Side-chain changes in a minibinder against a Biomphalaria EF-hand protein

The target was an EF-hand domain-containing protein from the freshwater snail Biomphalaria. The site spanned helices and neighbouring loops, with a mixture of charged, polar and hydrophobic side chains. All structures and binding effects described here were inferred by computation, not observed in experiments.

Target sequence: MFAYALLVCLPMLAISQPDLLATQEFDRFDVDLDGNIEPREVQQYFRRYDTNGDNEISRQEYRVEVESHHIHNQEVQRVLLRFFDEIDFNNDGILDQSDFNKFFANADANQNNLVNENEFTTYFHQLTGGPVVGPAVG

Starting sequence of the 87-residue binder: QSLEEYKEALEELFEAMKKFIKEKNEDGTESFADLMKERLENADDLEVYDRILYSNERILKYLEKKYEDTKEIEEAFKRAKEARAKQ

Predicted complex (target, then binder):
């Protein structure tokens, strides 16, 4: 059916690399794939980068991991490093529990103790200078 | 069962996507695809499968815009959607 196929294709137009990155990062946080990030999942996400096990993530630890995953894409590397720097709220080059808590609180726009995909991608784009996506557009 | 058919179609989609992504040197997308495949292997929940299908659709739309030779992965995605429709 041409009309149906056209309607289905139009809503899912091309996705830019910044939008894809934001949604992929959301899915990395959402460990159980239930469509929401819980406070504990923020800790779980960053534990992957904590290679020395001190419950803090240095900029160098984060950079090494980001570079290993994005060898051929320096733009993505820069965006993810900017993400680190923007949630390093006290600018000490280290992310700790207080940074994780503030990040979650800022992303949780409707204050329901869950961060859905729209809240995350909107906040991620605000932090990294990407396009703003959401109901406030227009 | 139709859920098993859906899982198999998603596995076929992952293999087609991974082959394409590796051929095109889309490093970050390949790492993410591996993560989602691991989650598929550990799940038997329709909602998890649907989330995985949705995540693959986003990757597909990105690749379709950037590359012209995406027919094989488009057909694999179509088969996964058809398998989902039987649920």
């Amino acid at each position: 059916m041409f009309a149906y196929a056209l309607l289905v294709c139009l809503p899912m137009l091309a996705i830019s690399q910044p939008d894809l990155l934001a949604t992929q990062e959301f899915d990395r946080f959402d460990v159980d794939l239930d469509g929401n990030i819980e406070p504990r999942e923020v800790q779980q996400y960053f534990r992957r980068y904590d290679t020395n096990g001190d419950n803090e993530i240095s900029r160098q630890e984060y950079r090494v991991e980001v570079e290993s995953h994005h060898i051929h894409n320096q733009e993505v590397q820069r965006v993810l490093l900017r993400f680190f720097d923007e949630i390093d709220f006290n600018n000490d080059g280290i992310l700790d529990q207080s940074d994780f808590n503030k990040f979650f609180a800022n992303a949780d726009a409707n204050q329901n103790n869950l961060v859905n995909e729209n809240e995350f991608t909107t906040y991620f784009h605000q932090l990294t200078g990407g396009p703003v996506v959401g109901p406030a557009v227009g | 069962q139709s859920l098993e058919e859906y899982k198999e179609a998603l596995e076929e989609l992952f293999e087609a996507m991974k082959k394409f992504i590796k051929e095109k040197n889309e490093d970050g997308t390949e790492s993410f695809a591996d993560l989602m495949k691991e989650r598929l292997e550990n799940a038997d929940d329709l909602e998890v499968y649907d989330r995985i299908l949705y995540s693959n659709e986003r990757i597909l739309k990105y690749l379709e815009k950037k590359y012209e030779d995406t027919k094989e992965i488009e057909e694999a995605f179509k088969r996964a959607k058809e398998a989902r429709a039987k649920q």

The binder initially met the target through its second and third helices. On helix 2, Asp27 hydrogen-bonded to target His72, while Phe32, Leu35, Met36 and Arg39 covered target Gln24, Asp27, Arg28 and Leu33. On helix 3, Arg51 formed salt bridges with target Asp27 and Glu117, Ser55 hydrogen-bonded to target Asp27, Arg58 paired with target Glu117, and Tyr62 lay against target Gln17 and Leu20. Each trial changed the binder and was compared with the parent sequence, meaning the best design up to that point.

Trial 1 introduced L35V, M36R and K65M, giving a poorer predicted binder. Binder Leu35 and Met36 had rested against target Arg28 and Leu33, respectively, while Lys65 had no stable partner. The variant could not be placed reliably on the target. Shortening one hydrophobic side chain and putting a charge beside a leucine may both have impaired packing.

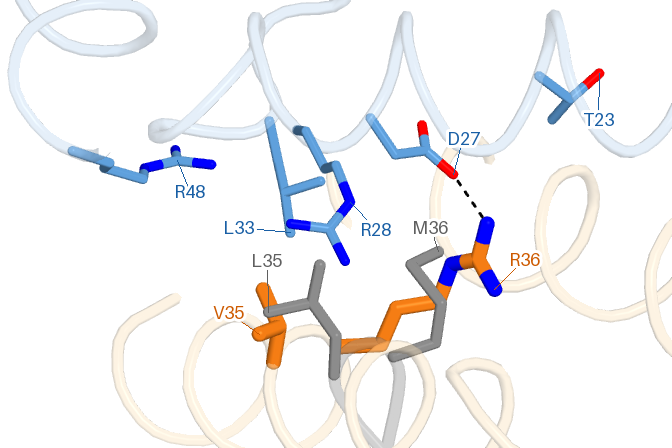
M36R and L35V near target Asp27, Arg28 and Leu33, with old side chains in gray, new ones in orange and target residues in blue. The close-ups each come from a single predicted structure, whose polar contacts are dashed; the text goes by what most predictions agree on, which may be fewer bonds.

With S31Y, F32Y and Y54E in trial 2, predicted affinity decreased. Binder Phe32 had packed against target Gln24 and Asp27, whereas Ser31 only grazed target Arg28 and His69, and Tyr54 grazed target Glu117. No dependable binding arrangement emerged. A bulky ring replacing the small serine might have crowded the interface, but the changes were not separated.

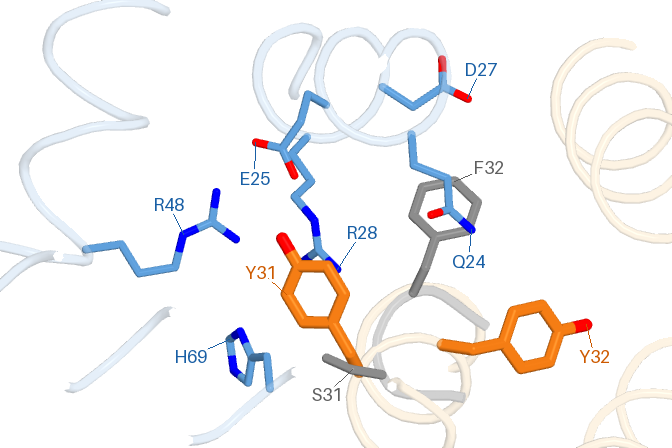
S31Y and F32Y superimposed on the parent pose, near target Gln24, Asp27, Arg28 and His69.

Trial 3 combined R39E, E57K and Y62F, and the modelled interaction became weaker. Binder Arg39 had hydrogen-bonded to the backbone of target Asp27, a role that glutamate, lacking a side-chain donor, is ill suited to fill. Binder Tyr62 also lost its hydroxyl, while Glu57 had no steady contact to lose. The variant's own contacts were uncertain.

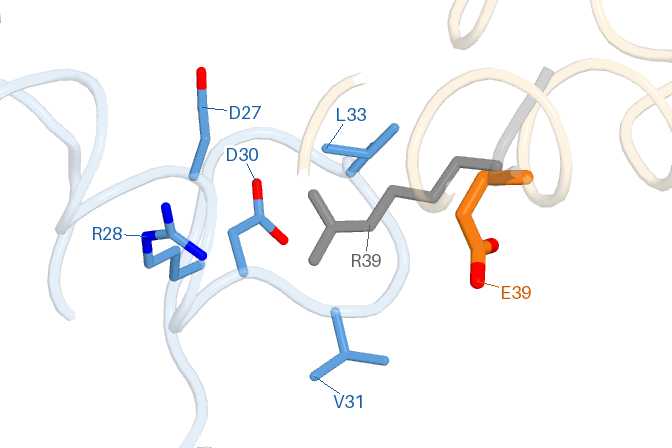
R39E superimposed on the parent pose, near target Asp27, Arg28 and Leu33.

The trial 4 variant, carrying L35W, R39V and R58N, was less likely to bind, by the model. Its position on the target was unresolved. Valine could not reproduce the hydrogen bond of binder Arg39, nor asparagine the salt bridge from Arg58 to target Glu117, and tryptophan may have fitted poorly beside target Arg28.

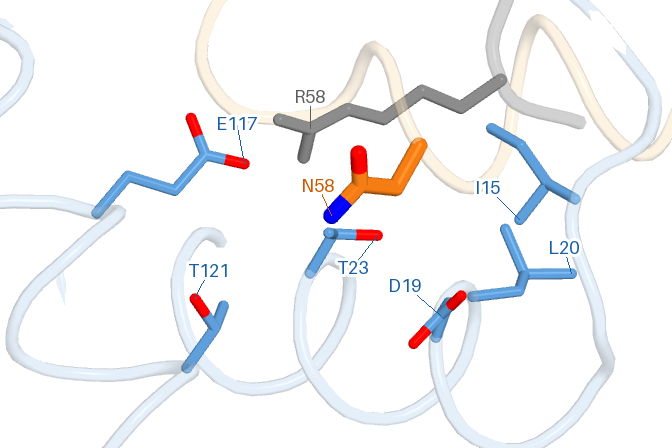
R58N superimposed on the parent pose, near target Thr23 and Glu117.

In trial 5, R39N, R58W and K61W were together predicted to diminish binding. The same binder arginines gave way to neutral residues, and a large ring replaced Lys61, which had lightly touched target Ile15. No reliable complex emerged, but losing positive charge opposite an acidic surface was a plausible cause.

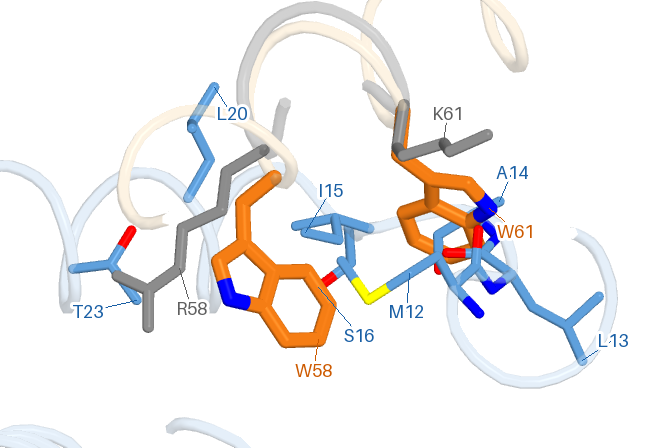
R58W and K61W superimposed on the parent pose, near target Ile15, Leu20 and Thr23.

Trial 6 made E57I, R58N and K61M, all on helix 3, and predicted affinity decreased. Of the binder residues replaced, only Arg58 had been firmly engaged, with target Thr23 and Glu117. Its loss was therefore the likeliest explanation, although it was not isolated and the new contacts could not be assigned.

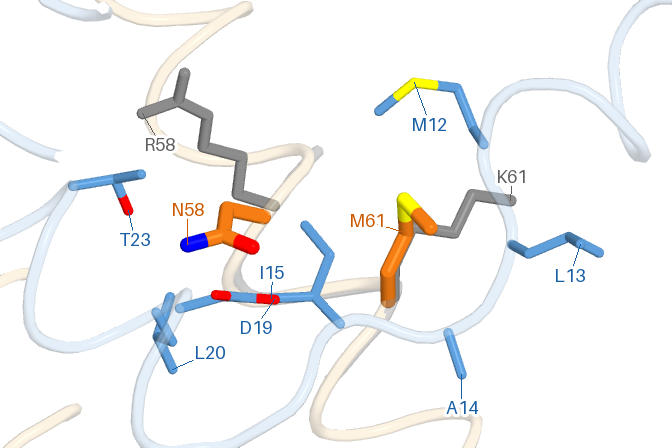
R58N and K61M superimposed on the parent pose, near target Ile15, Asp19 and Thr23.

Trial 7 introduced G28L, K61T and K65Q, giving a better predicted binder that became the parent sequence. Binder Gly28, on helix 2, had only skimmed the target, whereas leucine settled among target Gln17, Leu20, Leu21, Gln24 and Val76 and hydrogen-bonded through its backbone to that Gln24. On helix 3, Thr61 lay against target Leu13, Ala14 and Ile15, and Gln65 packed on the same loop and hydrogen-bonded to the backbone of target Ile15. Covering hydrophobic surface at either patch could have contributed.

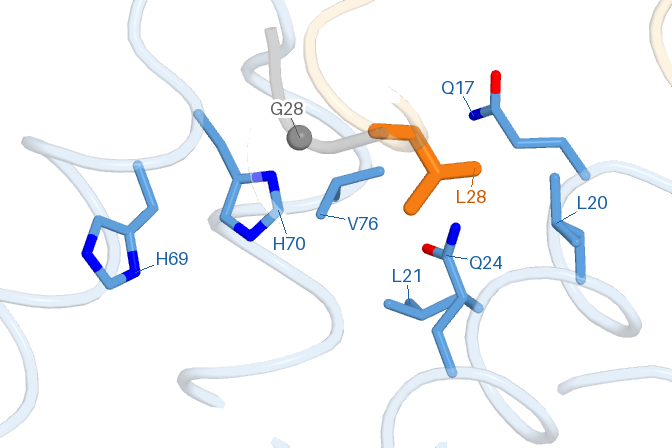
G28L among target Gln17, Leu20, Leu21, Gln24 and Val76.

With F32H, R39V and E57Y in trial 8, the modelled interaction became much weaker. Binder Arg39, though close to the like-charged target Arg48, had hydrogen-bonded to the backbone of target Asp27 and Arg28. The variant had no well-defined pose. Losing those bonds and making the ring at binder position 32 more polar may have outweighed any relief from repulsion.

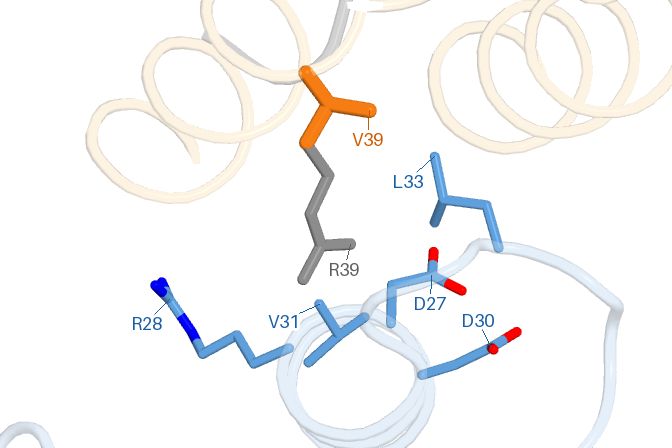
R39V superimposed on the parent pose, near target Asp27, Arg28 and Leu33.

Trial 9 combined F32Y, Y54E and S55V, and predicted affinity increased greatly, so all were carried forward. Binder Tyr32 kept the phenylalanine's contacts, extended them to target Leu20 and Thr23, and hydrogen-bonded to target Asp27 and the Thr23 backbone. Binder Val55 gave up the serine's bond to target Asp27, and Glu54 had no stable partner. The tyrosine hydroxyl may thus have taken over the serine's polar role. F32Y and Y54E had also appeared in trial 2, so the different outcome presumably reflected the accompanying change, S55V instead of S31Y, or the newer parent sequence.

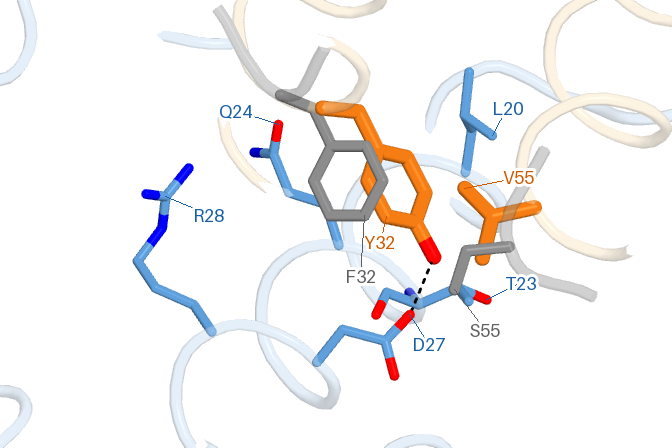
F32Y and S55V near target Leu20, Thr23, Gln24 and Asp27.

The trial 10 variant, carrying L35K, R58Y and Q65R, was far less likely to bind, by the model. Binder Leu35 had packed against target Asp27 and Arg28, Arg58 had bonded to target Thr23 and Glu117, and Gln65 had held the backbone of target Ile15. The new contacts were unresolved, but tyrosine could not keep the salt bridge, and lysine may have been repelled by target Arg28.

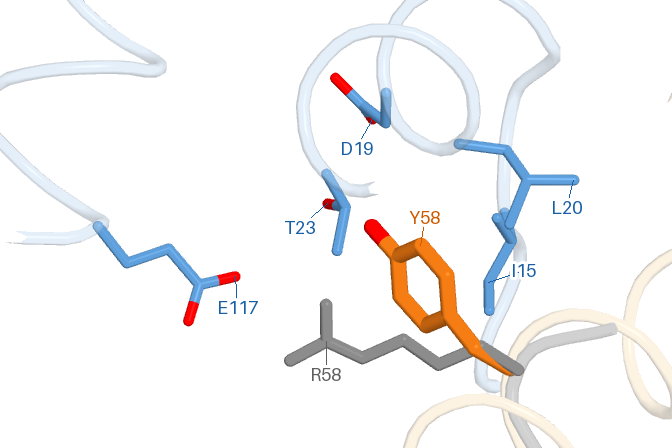
R58Y superimposed on the parent pose, near target Ile15, Thr23 and Glu117.

In trial 11, R51E, I52F and Q65M produced a much poorer predicted binder. It could not be positioned with confidence. Binder Arg51 had bridged target Asp27 and Glu117, so reversing its charge probably turned attraction into repulsion. Methionine also lacked the hydrogen-bonding amide of binder Gln65, and Phe52 added bulk near target Leu33.

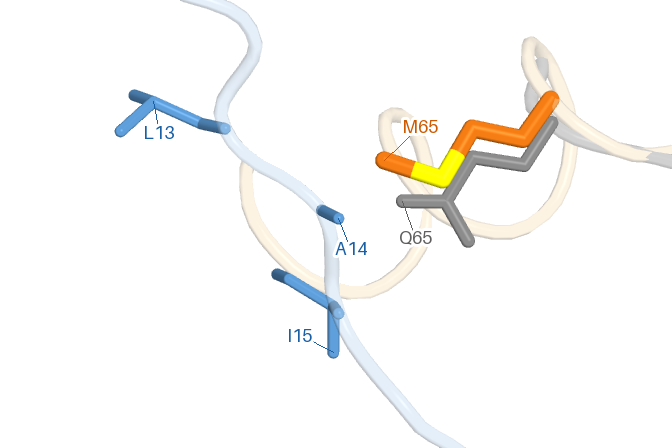
Q65M superimposed on the parent pose, near target Leu13, Ala14 and Ile15.

Trial 12 made the single change D27L, which was predicted to diminish binding sharply. Binder Asp27 had packed against target His70 and His72, hydrogen-bonding to the His72 side chain and the backbone of target Ile71 and His72. Leucine still touched target His72 and Asn73 but made none of these bonds, and binder Met36 and Arg39 lost contacts farther along the helix. This loop appeared to need a hydrogen-bond acceptor more than hydrophobic cover.

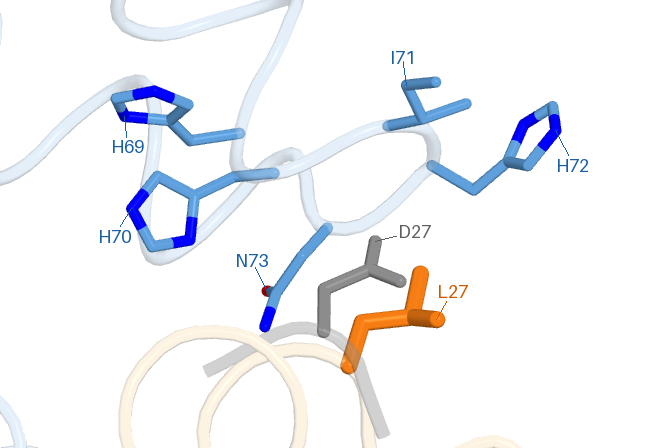
D27L beside target His70, Ile71, His72 and Asn73.

With Y32R, R51K and T61V in trial 13, predicted affinity decreased greatly. The changes removed the well-packed ring of binder Tyr32, the guanidinium group of Arg51 and the hydroxyl of Thr61 beside target Ile15. No trustworthy pose remained. Lysine preserved the charge but may have spanned target Asp27 and Glu117 less well, although losing the tyrosine could equally have been responsible.

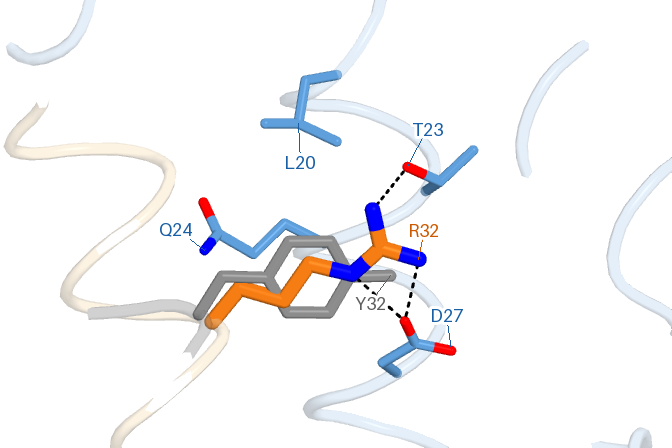
Y32R near target Leu20, Thr23, Gln24 and Asp27.

Trial 14 introduced S31Y, Y32L and D34I, and the modelled interaction became far weaker. Binder Ser31 had been hydrogen-bonding to target Gln24 and Arg28, while Asp34 had no regular partner. The variant's placement was uncertain. Leucine could not supply the side-chain hydrogen bonds of binder Tyr32, and a ring at position 31 may have been too large, as suspected in trial 2.

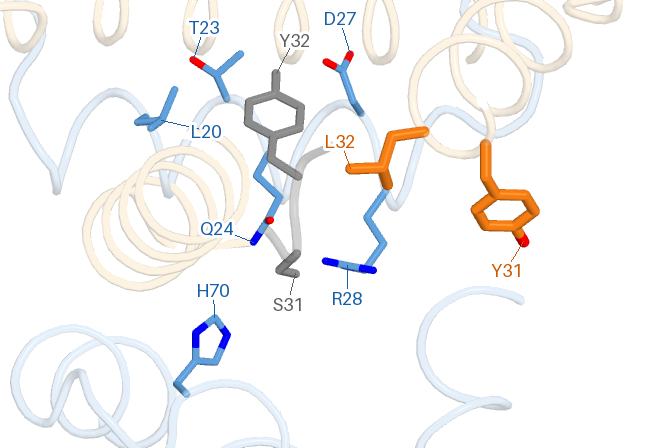
Y32L and S31Y superimposed on the parent pose, near target Thr23, Gln24, Asp27 and Arg28.

Trial 15 made the single change E57R, which was predicted to boost binding and was kept in the parent sequence. Neither glutamate nor arginine at this helix 3 position touched the target consistently, so direct contacts did not explain the gain. Longer-range attraction to the acidic target was one possibility.

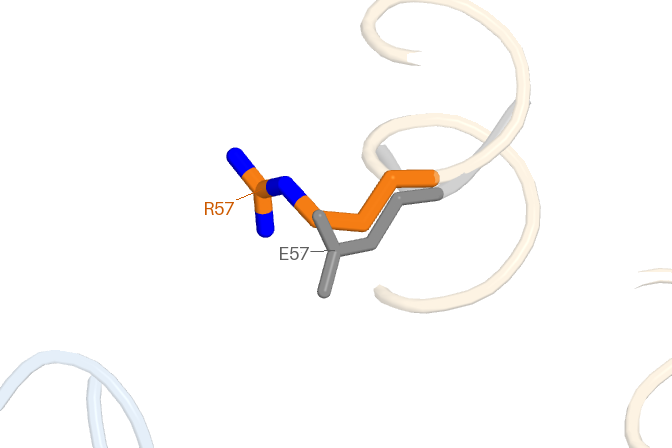
E57R, with no target residue close enough to be drawn.

In trial 16, E47H left predicted affinity about the same. Binder Glu47, on helix 3, had lacked a stable contact, whereas histidine hydrogen-bonded to the backbone of target Asp32. Such a bond may do little more than replace one made with water. The change was not retained.

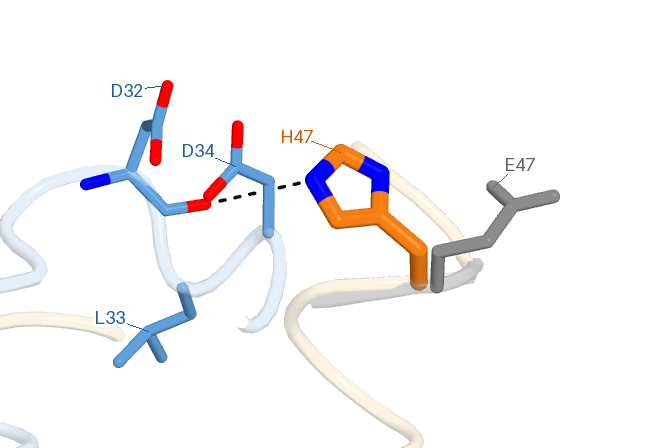
E47H near target Asp32, Leu33 and Asp34.

Trial 17 combined E5D, I21A and Q87L, giving a poorer predicted binder. None of these positions, on helix 1 and at the binder's C-terminus, steadily contacted the target before or after. Elsewhere, binder Ser31 gained contact with target Ile71, but Asn25 lost its packing on target His72 and binder Asp27 lost hydrogen bonds to that loop. A shift in the binder's internal packing might have transmitted the effect.

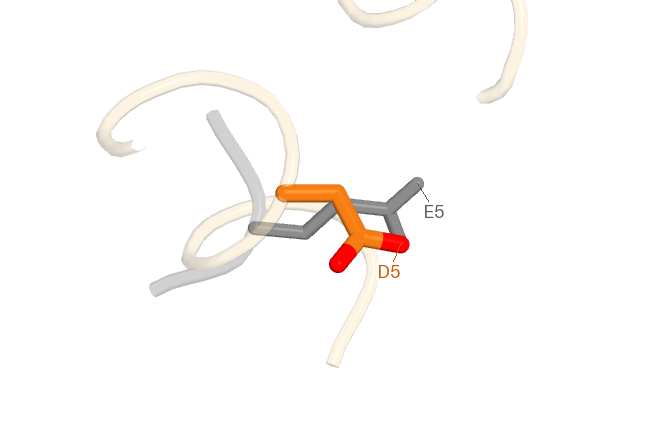
E5D, with no target residue close enough to be drawn.

The trial 18 variant, carrying the reversion L28G, was much less likely to bind, by the model. Binder Leu28 had nestled against target Gln17, Leu20, Leu21 and Val76. Glycine instead made a main-chain hydrogen bond with target His69, and neighbouring binder Asp27 and Ser31 lost contacts. Gains at binder Arg39, Ile52 and Arg58 did not compensate. This isolated one change from trial 7 and suggested that the leucine served as a hydrophobic anchor.

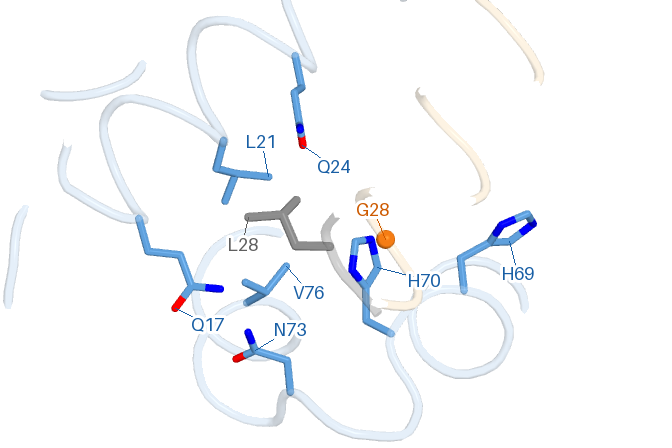
L28G near target Gln17, Leu21, His69 and Val76.

The best design was that of trial 15, a far better predicted binder than the starting sequence. It carried G28L, F32Y, Y54E, S55V, E57R, K61T and K65Q.

Final sequence: QSLEEYKEALEELFEAMKKFIKEKNEDLTESYADLMKERLENADDLEVYDRILEVNRRILTYLEQKYEDTKEIEEAFKRAKEARAKQ

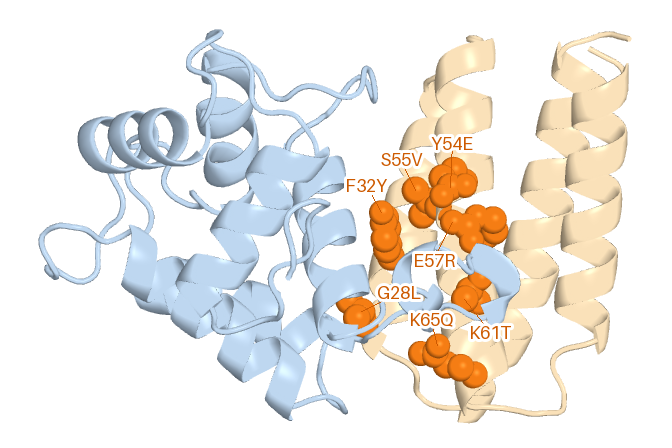
The whole final complex, with the target in pale blue, the binder in pale orange and side chains that differ from the start as orange spheres.

Overall, the predictions favored a binder that paired hydrophobic packing with well-placed polar groups. Single changes gave the clearest support to an aspartate at binder position 27, bonding to the target's His72 loop, and a leucine at 28, covering target Leu20, Leu21 and Val76. Arginine was also preferred to glutamate at binder position 57, without steady contact. Grouped changes and modelled contacts pointed, less firmly, to a small polar residue at 31, tyrosine at 32, hydrophobic side chains at 35 and 36, and arginines at 39, 51 and 58 facing the target's backbone and its acidic Asp27 and Glu117. Neutral binder Thr61, Tyr62 and Gln65 suited the surface around target Ile15. The predictions argued against variants that replaced the interface arginines, put bulk at 31 or charge at 35 or 36, removed the side chain at 28, or traded the hydrogen-bonding groups at 27 and 32 for plain hydrocarbon.